The target is a bAvd-like domain-containing protein.

Target sequence: MGAEQYPIIEKWQDIQNWMLDTVEKFPKSTRFTIGTRLINIVLDVTEKLIEAIYTKNRTHILVQVNIYIEKLRIFNRLCLRRQYYTLKQYEYISTELQTFGSMLGGWLKAEGKK

Starting minibinder sequence: MAFSREERRIIRELAGPFRDEARRSKAKDGGAKAMRRLLREILAKVAERLSDRDRRIDVAASLFELVIRIFVSR

In silico complex, binder last:
Amino acid sequence: MGAEQYPIIEKWQDIQNWMLDTVEKFPKSTRFTIGTRLINIVLDVTEKLIEAIYTKNRTHILVQVNIYIEKLRIFNRLCLRRQYYTLKQYEYISTELQTFGSMLGGWLKAEGKK
Amino acid sequence: MAFSREERRIIRELAGPFRDEARRSKAKDGGAKAMRRLLREILAKVAERLSDRDRRIDVAASLFELVIRIFVSR
């Protein structure tokens, strides 16, 4: 698969690792509820990115990733409101998701020009 | 997730000034510390307009999401 997709995968791995570490520190009840939901979304994105690499007509997969990213934004606001995230954590993850989203948008644009 | 009419007005009124501040901050030093300072300032300004803590945070988060686009855009 093309090297042009490698930086987006590396960016997502950083986000995934951060989320796994962050959720591990949630209070126990929160970990098994909101934490589980966050981790499932994050892992689903990882699986979709891998699928996209090996799919000829991948636009629909990348659109699904965008939907997962929007779900993460909603849950991240909830985590800030409930104080599961500090302001530092919320700033970090919001900025990282925006950077990833820009990369994803570029990939989608390139797919639409084929 | 849904914003009231008053909350939408607050977002509309504050979005411009904070995006302008974000542009100045990016030109000056940029980075995570500037972003955290802007988030705190947004929270403070929203707190002047809304009394409910949860609504303050939701509105401030929405404004912050608009602001970070400045830092990641060209």
């Amino acid at each position: 698969m093309g090297a042009e997709q490698y930086p987006i995968i590396e960016k997502w791995q950083d986000i995934q690792n951060w989320m796994l570490d962050t959720v591990e520190k949630f209070p126990k009840s929160t970990r098994f509820t909101i934490g589980t939901r966050l981790i499932n979304i994050v892992l689903d994105v990882t699986e979709k990115l891998i699928e996209a690499i090996y799919t000829k007509n991948r636009t629909h997969i990348l659109v699904q990733v965008n939907i997962y990213i929007e779900k993460l934004r909603i849950f991240n606001r909830l985590c800030l409101r409930r104080q599961y995230y500090t302001l530092k954590q919320y700033e970090y993850i919001s900025t990282e998701l925006q950077t990833f989203g820009s990369m994803l948008g570029g990939w989608l644009k390139a797919e639409g020009k084929k | 997730m849904a914003f009231s009419r008053e909350e939408r007005r607050i977002i509309r009124e504050l979005a411009g000034p904070f995006r302008d501040e974000a542009r100045r901050s990016k030109a000056k030093d940029g980075g995570a510390k500037a972003m955290r300072r802007l988030l705190r300032e947004i929270l403070a300004k929203v707190a002047e307009r809304l009394s409910d803590r949860d609504r303050r945070i939701d509105v401030a988060a929405s404004l912050f999401e608009l602001v970070i686009r400045i830092f990641v855009s060209r």

All structures and outcomes here are computed predictions, and none has been tested by experiment.

## Mutant 1: D54L/I57W/D58E/E65L

The starting binder is altered by D54L/I57W/D58E/E65L, all in helix 3, and its predicted grip on the target loosens. Originally, binder D54 and I57 lie against target R81, with I57 also reaching L80. Binder D58 and E65 form salt bridges with target R81 and R77, respectively. The mutant cannot be placed reliably, possibly because it offers this arginine-rich surface fewer acids and a bulky tryptophan. The starting sequence remains the working design.

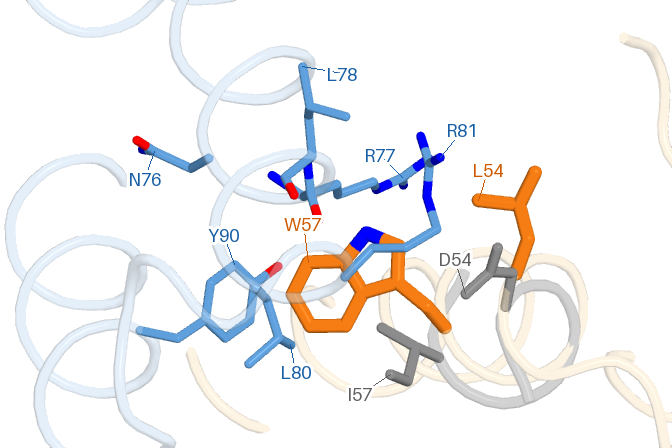
I57W and D54L are overlaid on the earlier pose near target R77, L80 and R81, with old side chains gray, new ones orange and target residues blue. Here and below, any dashes link polar atoms that lie close in one sampled model; a bond that most other predictions lack is treated as absent in the text.

## Mutant 2: M35R

With M35R in helix 2, the binder is predicted to bind much more tightly. Methionine simply rests against target E91. Arginine keeps that contact, adds a salt bridge to E91, and both touches and hydrogen-bonds to target T95. The likely advantage is a side chain that can still pack along its length but ends in a charged group suited to these polar partners. M35R joins the working design.

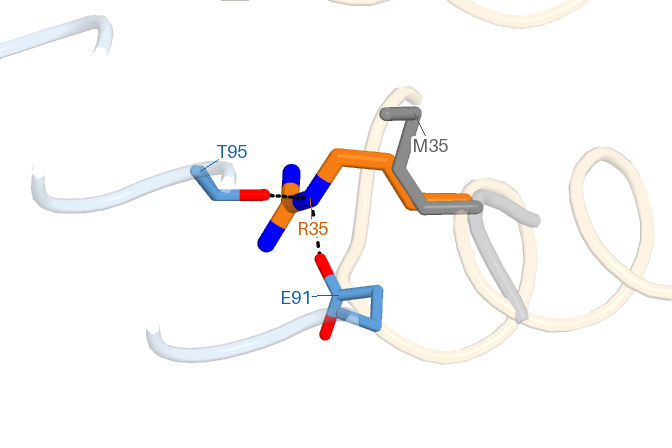
M35R is shown with target E91 and T95.

## Mutant 3: V72I

V72I, placed in the working design, seems inconsequential for predicted binding. Near the end of binder helix 3, valine and isoleucine both lean on target Q98, and the extra carbon finds no new partner. Valine stays.

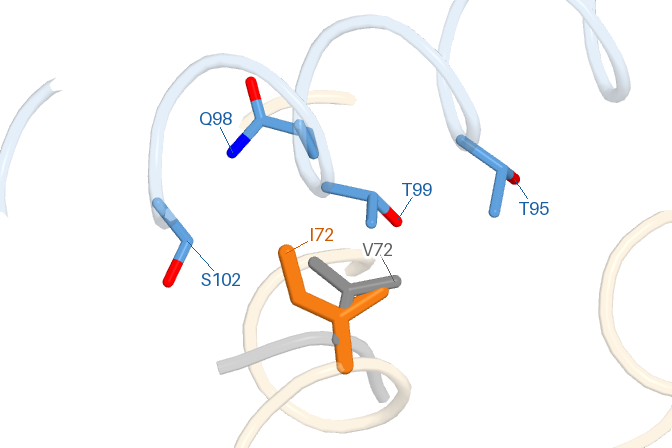
V72I is shown with target T95, Q98, T99 and S102.

## Mutant 4: R36Q/L39F/L43F/I57E

The binder receives R36Q/L39F/L43F/I57E, and its modelled hold weakens sharply. In the working design, binder R36 lies along target K88 and E91, binder L39 and L43 meet target L87, and binder I57 meets target L80 and R81. No dependable arrangement emerges for the mutant. Crowding around L87 or a charge beside L80 could be responsible, and the set is dropped.

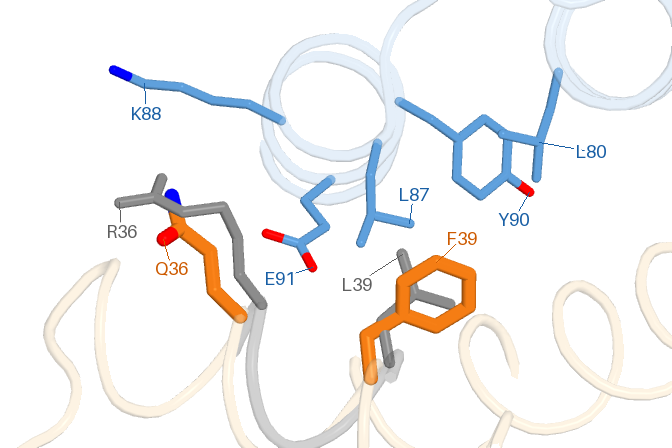
L39F and R36Q are shown with target L87, K88, Y90 and E91.

## Mutant 5: R40L/R53L/F64Y/E65R

With R40L/R53L/F64Y/E65R, binding is expected to be far weaker. Beforehand, binder R40 touches target L87, binder R53 hydrogen-bonds to the target backbone at R81, and binder F64 sits against target Y90, E91 and S94. The mutant's position is uncertain. Charge repulsion is one plausible cause, since E65R turns the partner of target R77 positive, but no substitution is isolated here. None is kept.

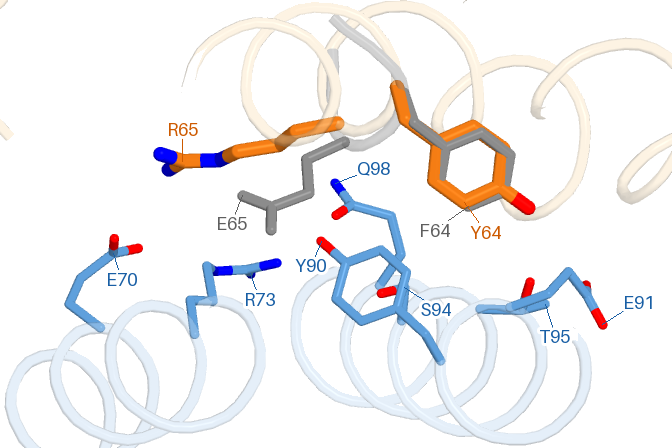
F64Y and E65R are overlaid on the earlier pose near target R73, Y90, E91 and S94.

## Mutant 6: A32N/E65T/I68H/R69N

A32N/E65T/I68H/R69N appears strongly unfavorable to computed binding. In the working design, binder A32 grazes target E91, while binder I68 and R69 contact target Q98. Threonine at binder position 65 cannot replace glutamate's salt bridge to target R77, which may contribute, but the mutant's contacts are too uncertain to read. The working design is unchanged.

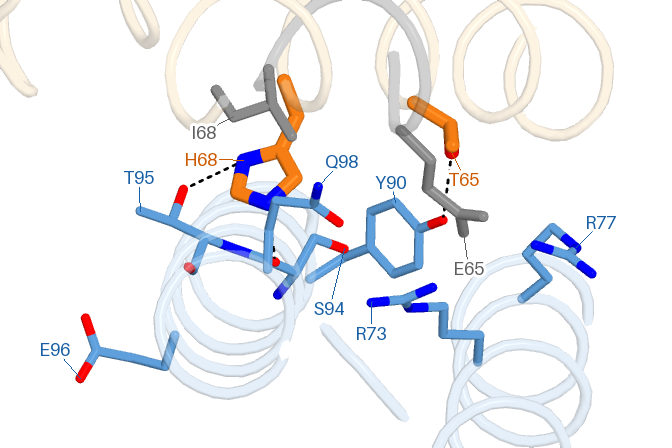
I68H and E65T are shown with target R77, Y90, S94 and Q98.

## Mutant 7: I57L/S62P/F64Y/E65R

Binder helix 3 is altered by I57L/S62P/F64Y/E65R, and the predicted grip loosens greatly. No reliable complex results. Binder S62 only brushes target R77, but proline lacks a backbone NH and could distort the helix between the contacting positions 57 and 64. The charge reversal at binder position 65 is again a suspect. This set is also discarded.

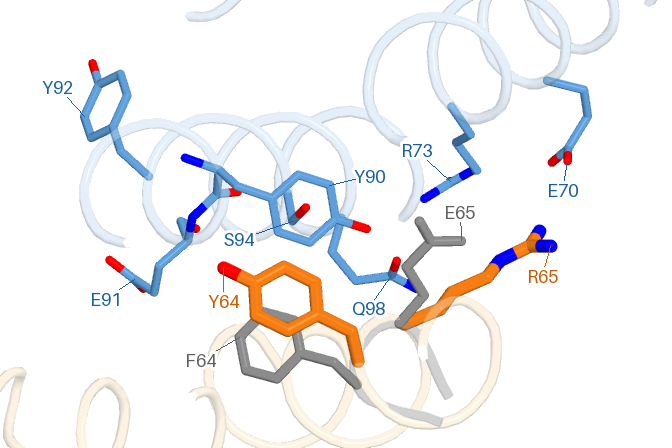
E65R and F64Y are overlaid on the earlier pose near target R73, Y90, S94 and Q98.

## Mutant 8: F64Y

With F64Y alone, the binder is predicted to bind less tightly. Phenylalanine nestles against target Y90, E91 and S94, whereas tyrosine retains only Y90. Elsewhere, binder I68 picks up target T95, and binder M1 loses target I74. The added hydroxyl probably fits poorly where the plain ring sits snugly, so F64 stays.

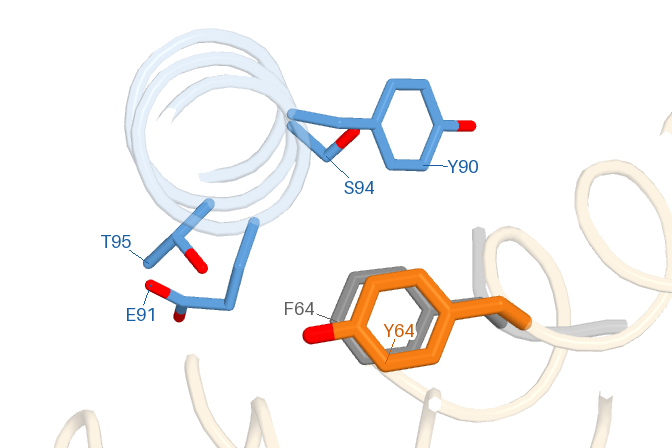
F64Y is shown with target Y90, E91, S94 and T95.

## Mutant 9: A2L/I57T/A61G/V72I

A2L/I57T/A61G/V72I seems favorable to predicted binding. Binder T57 keeps isoleucine's contacts with target L80 and R81 and adds R77. Binder G61 only skims target R77 and Y90, where alanine packs. Binder I72 stays on target Q98, and position 2, in a loop, has no steady partner either way.

Elsewhere, binder E65 gains a salt bridge to target R73, and binder I68 reaches target T95. Binder L43 leaves target L87, while target R81 loses its hydrogen bond from binder R53 and its packing with binder D54. Smaller side chains may let helix 3 settle differently, but no single substitution can be credited. All four enter the working design.

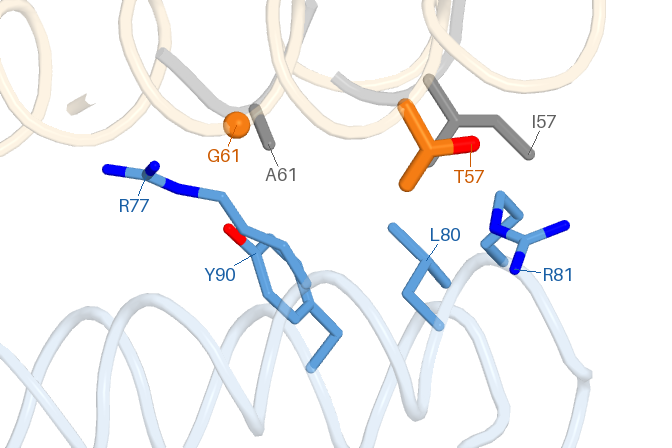
I57T and A61G are shown with target R77, L80, R81 and Y90.

## Mutant 10: R40E

The binder takes R40E in helix 2, and its computed hold becomes much weaker. Arginine rests on target L87, while the glutamate mutant has no well-defined placement. Shortening the side chain may cost that packing, and reversing the charge may matter too, though the contact alone hardly explains so large an effect. R40 is retained.

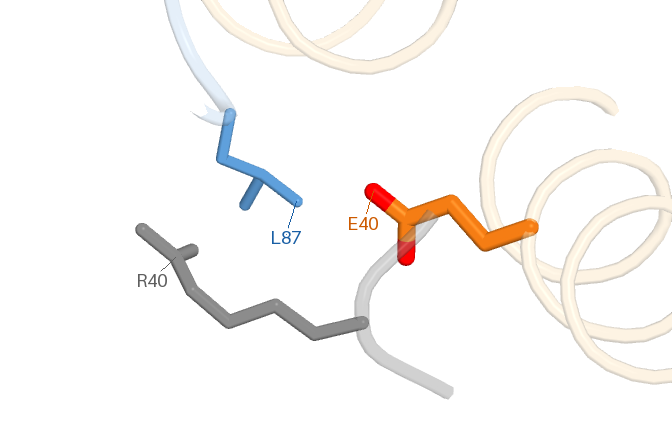
R40E is overlaid on the earlier pose beside target L87.

## Mutant 11: K33A/R56Q/T57I/G61A

With K33A/R56Q/T57I/G61A, the binder is expected to bind about as tightly. Binder positions 33 and 56 make no lasting target contact before or after. The restored I57 gives up target R77, and the restored A61 packs against it. Binder D54 regains packing and D58 a salt bridge with target R81, while binder E65 loses target R73 and binder M1 loses target I74.

These exchanges may offset one another, and they caution against treating binder T57 and G61 as essential. The mutant is not adopted.

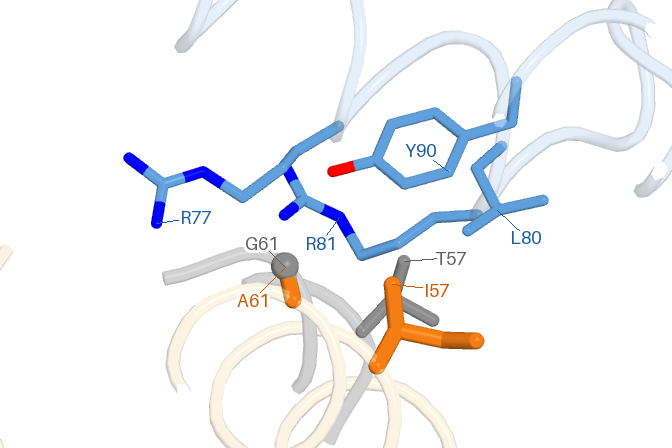
T57I and G61A are shown with target R77, L80, R81 and Y90.

## Mutant 12: E21L/L39F/F64Y/E65D

In the working design, E21L/L39F/F64Y/E65D looks highly unfavorable to modelled binding. Binder position 21 has no steady contact, and binder F39 adds target L80 to leucine's partners, L87 and Y90. Binder Y64 loses target E91. The shorter binder D65 still pairs with target R77 but no longer reaches R73. These losses may outweigh the gains, which include contacts from binder D54 and D58 to target R81. Nothing carries forward.

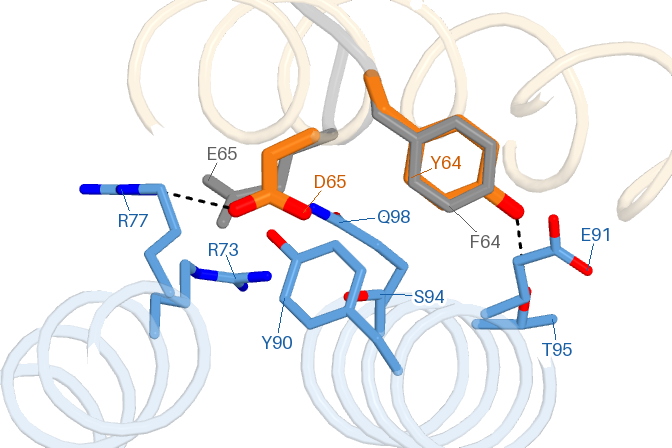
E65D and F64Y are shown with target R73, R77, Y90 and E91.

## Mutant 13: S25I

The binder is altered by S25I in helix 1, and its predicted grip stays much as it was. Neither side chain engages the target steadily. Binder G61 and E65 gain hydrogen bonds to target Y90, while E65 loses its salt bridge to target R73, suggesting that this particular bridge is replaceable. S25 stays.

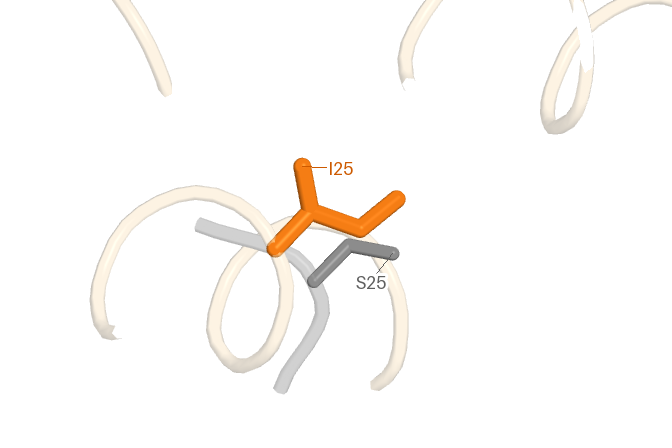
S25I is shown with no target residue close enough to draw.

## Mutant 14: R35M

With R35M, the binder is predicted to bind far less tightly. Methionine cannot reproduce arginine's salt bridge to target E91 or donate its hydrogen bond to target T95, and the binder no longer docks convincingly. This reversal supports the reading of mutant 2, and R35 is kept.

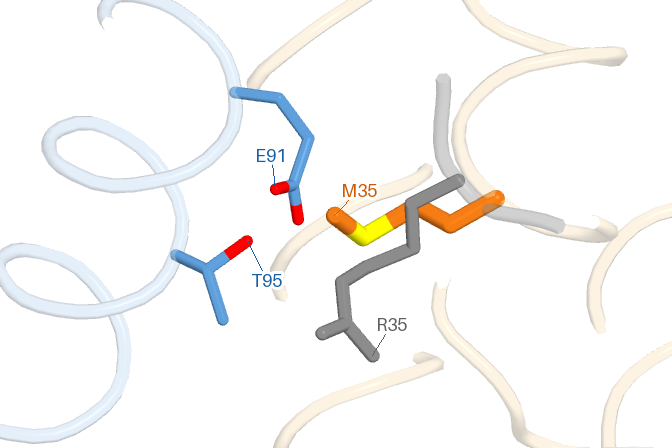
R35M is overlaid on the earlier pose near target E91 and T95.

## Mutant 15: E65Y

E65Y seems very unfavorable to computed binding. Binder E65 forms salt bridges with target R73 and R77, along with a backbone hydrogen bond to target Q98. The tyrosine mutant has no trustworthy placement, probably because a large neutral ring is a poor substitute for a carboxylate among arginines. E65 remains.

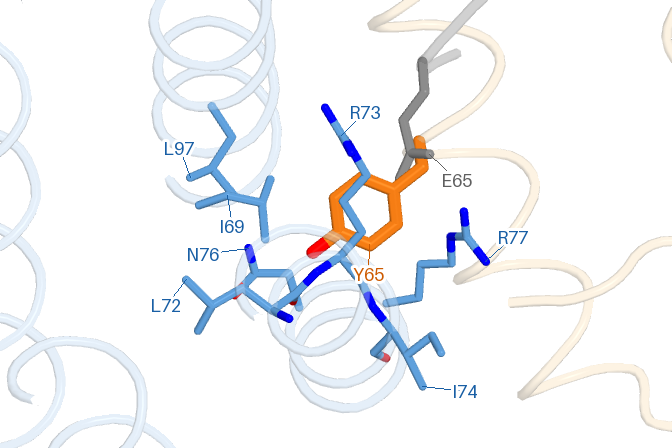
E65Y is overlaid on the earlier pose near target R73, I74 and R77.

## Mutant 16: D54W

The binder receives D54W, and its expected hold loosens drastically. Binder D54, early in helix 3, pairs with target R81 through a salt bridge. Tryptophan removes the charge and adds considerable bulk, either of which could explain why no clear binding mode emerges. The working design keeps D54.

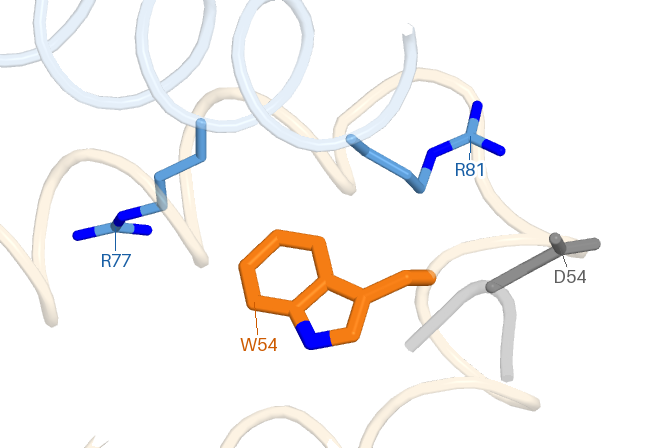
D54W is overlaid on the earlier pose near target R77 and R81.

## Mutant 17: A32M

With A32M in helix 2, predicted binding is much weaker. Alanine makes only glancing contact with target E91, so there is little to lose directly. Methionine may instead crowd the spot where binder R35 meets E91, although the mutant's geometry is too uncertain to confirm this. A32 stays.

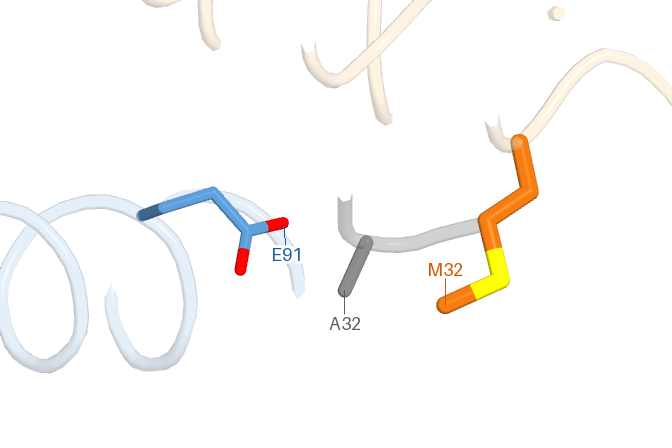
A32M is overlaid on the earlier pose beside target E91.

## The final design and what the target favors

The best design overall is mutant 9, which carries A2L/M35R/I57T/A61G/V72I relative to the start. It is predicted to bind far better than the starting binder, with a confidently modelled interface.

Final sequence: MLFSREERRIIRELAGPFRDEARRSKAKDGGAKARRRLLREILAKVAERLSDRDRRTDVAGSLFELVIRIFISR

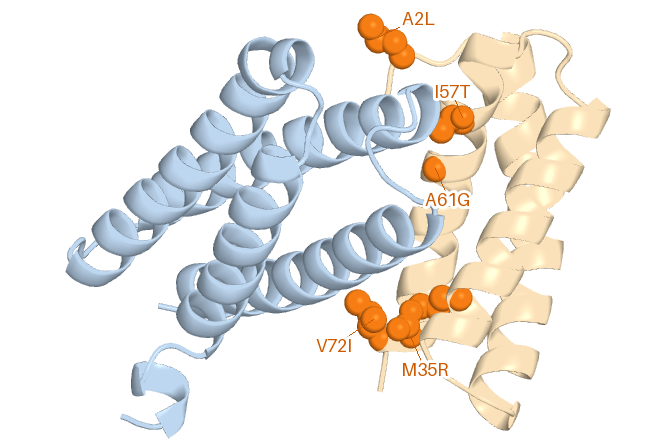
The final complex shows the target in pale blue and the binder in pale orange, with side chains that differ from the start as orange spheres.

On binder helix 2, the predictions most clearly favor arginine at 35, facing target E91 and T95. They also prefer arginine to glutamate at 40, beside target L87, and a small alanine to methionine at 32. Binder R36 and L39 supply neighboring packing, though neither is varied alone.

On binder helix 3, they favor acids opposite the target's arginines: aspartate at 54 for R81, and glutamate at 65 for R77 and R73. Phenylalanine at 64 suits target Y90, E91 and S94, and aliphatic side chains at 68 and 72 cover target Q98. There is some latitude in the binder, with valine or isoleucine at 72 and apparently either T57/G61 or I57/A61.

The predictions argue against removing the charges at binder positions 35, 54 and 65, reversing the one at 40, adding a hydroxyl at 64, or putting bulk at 32.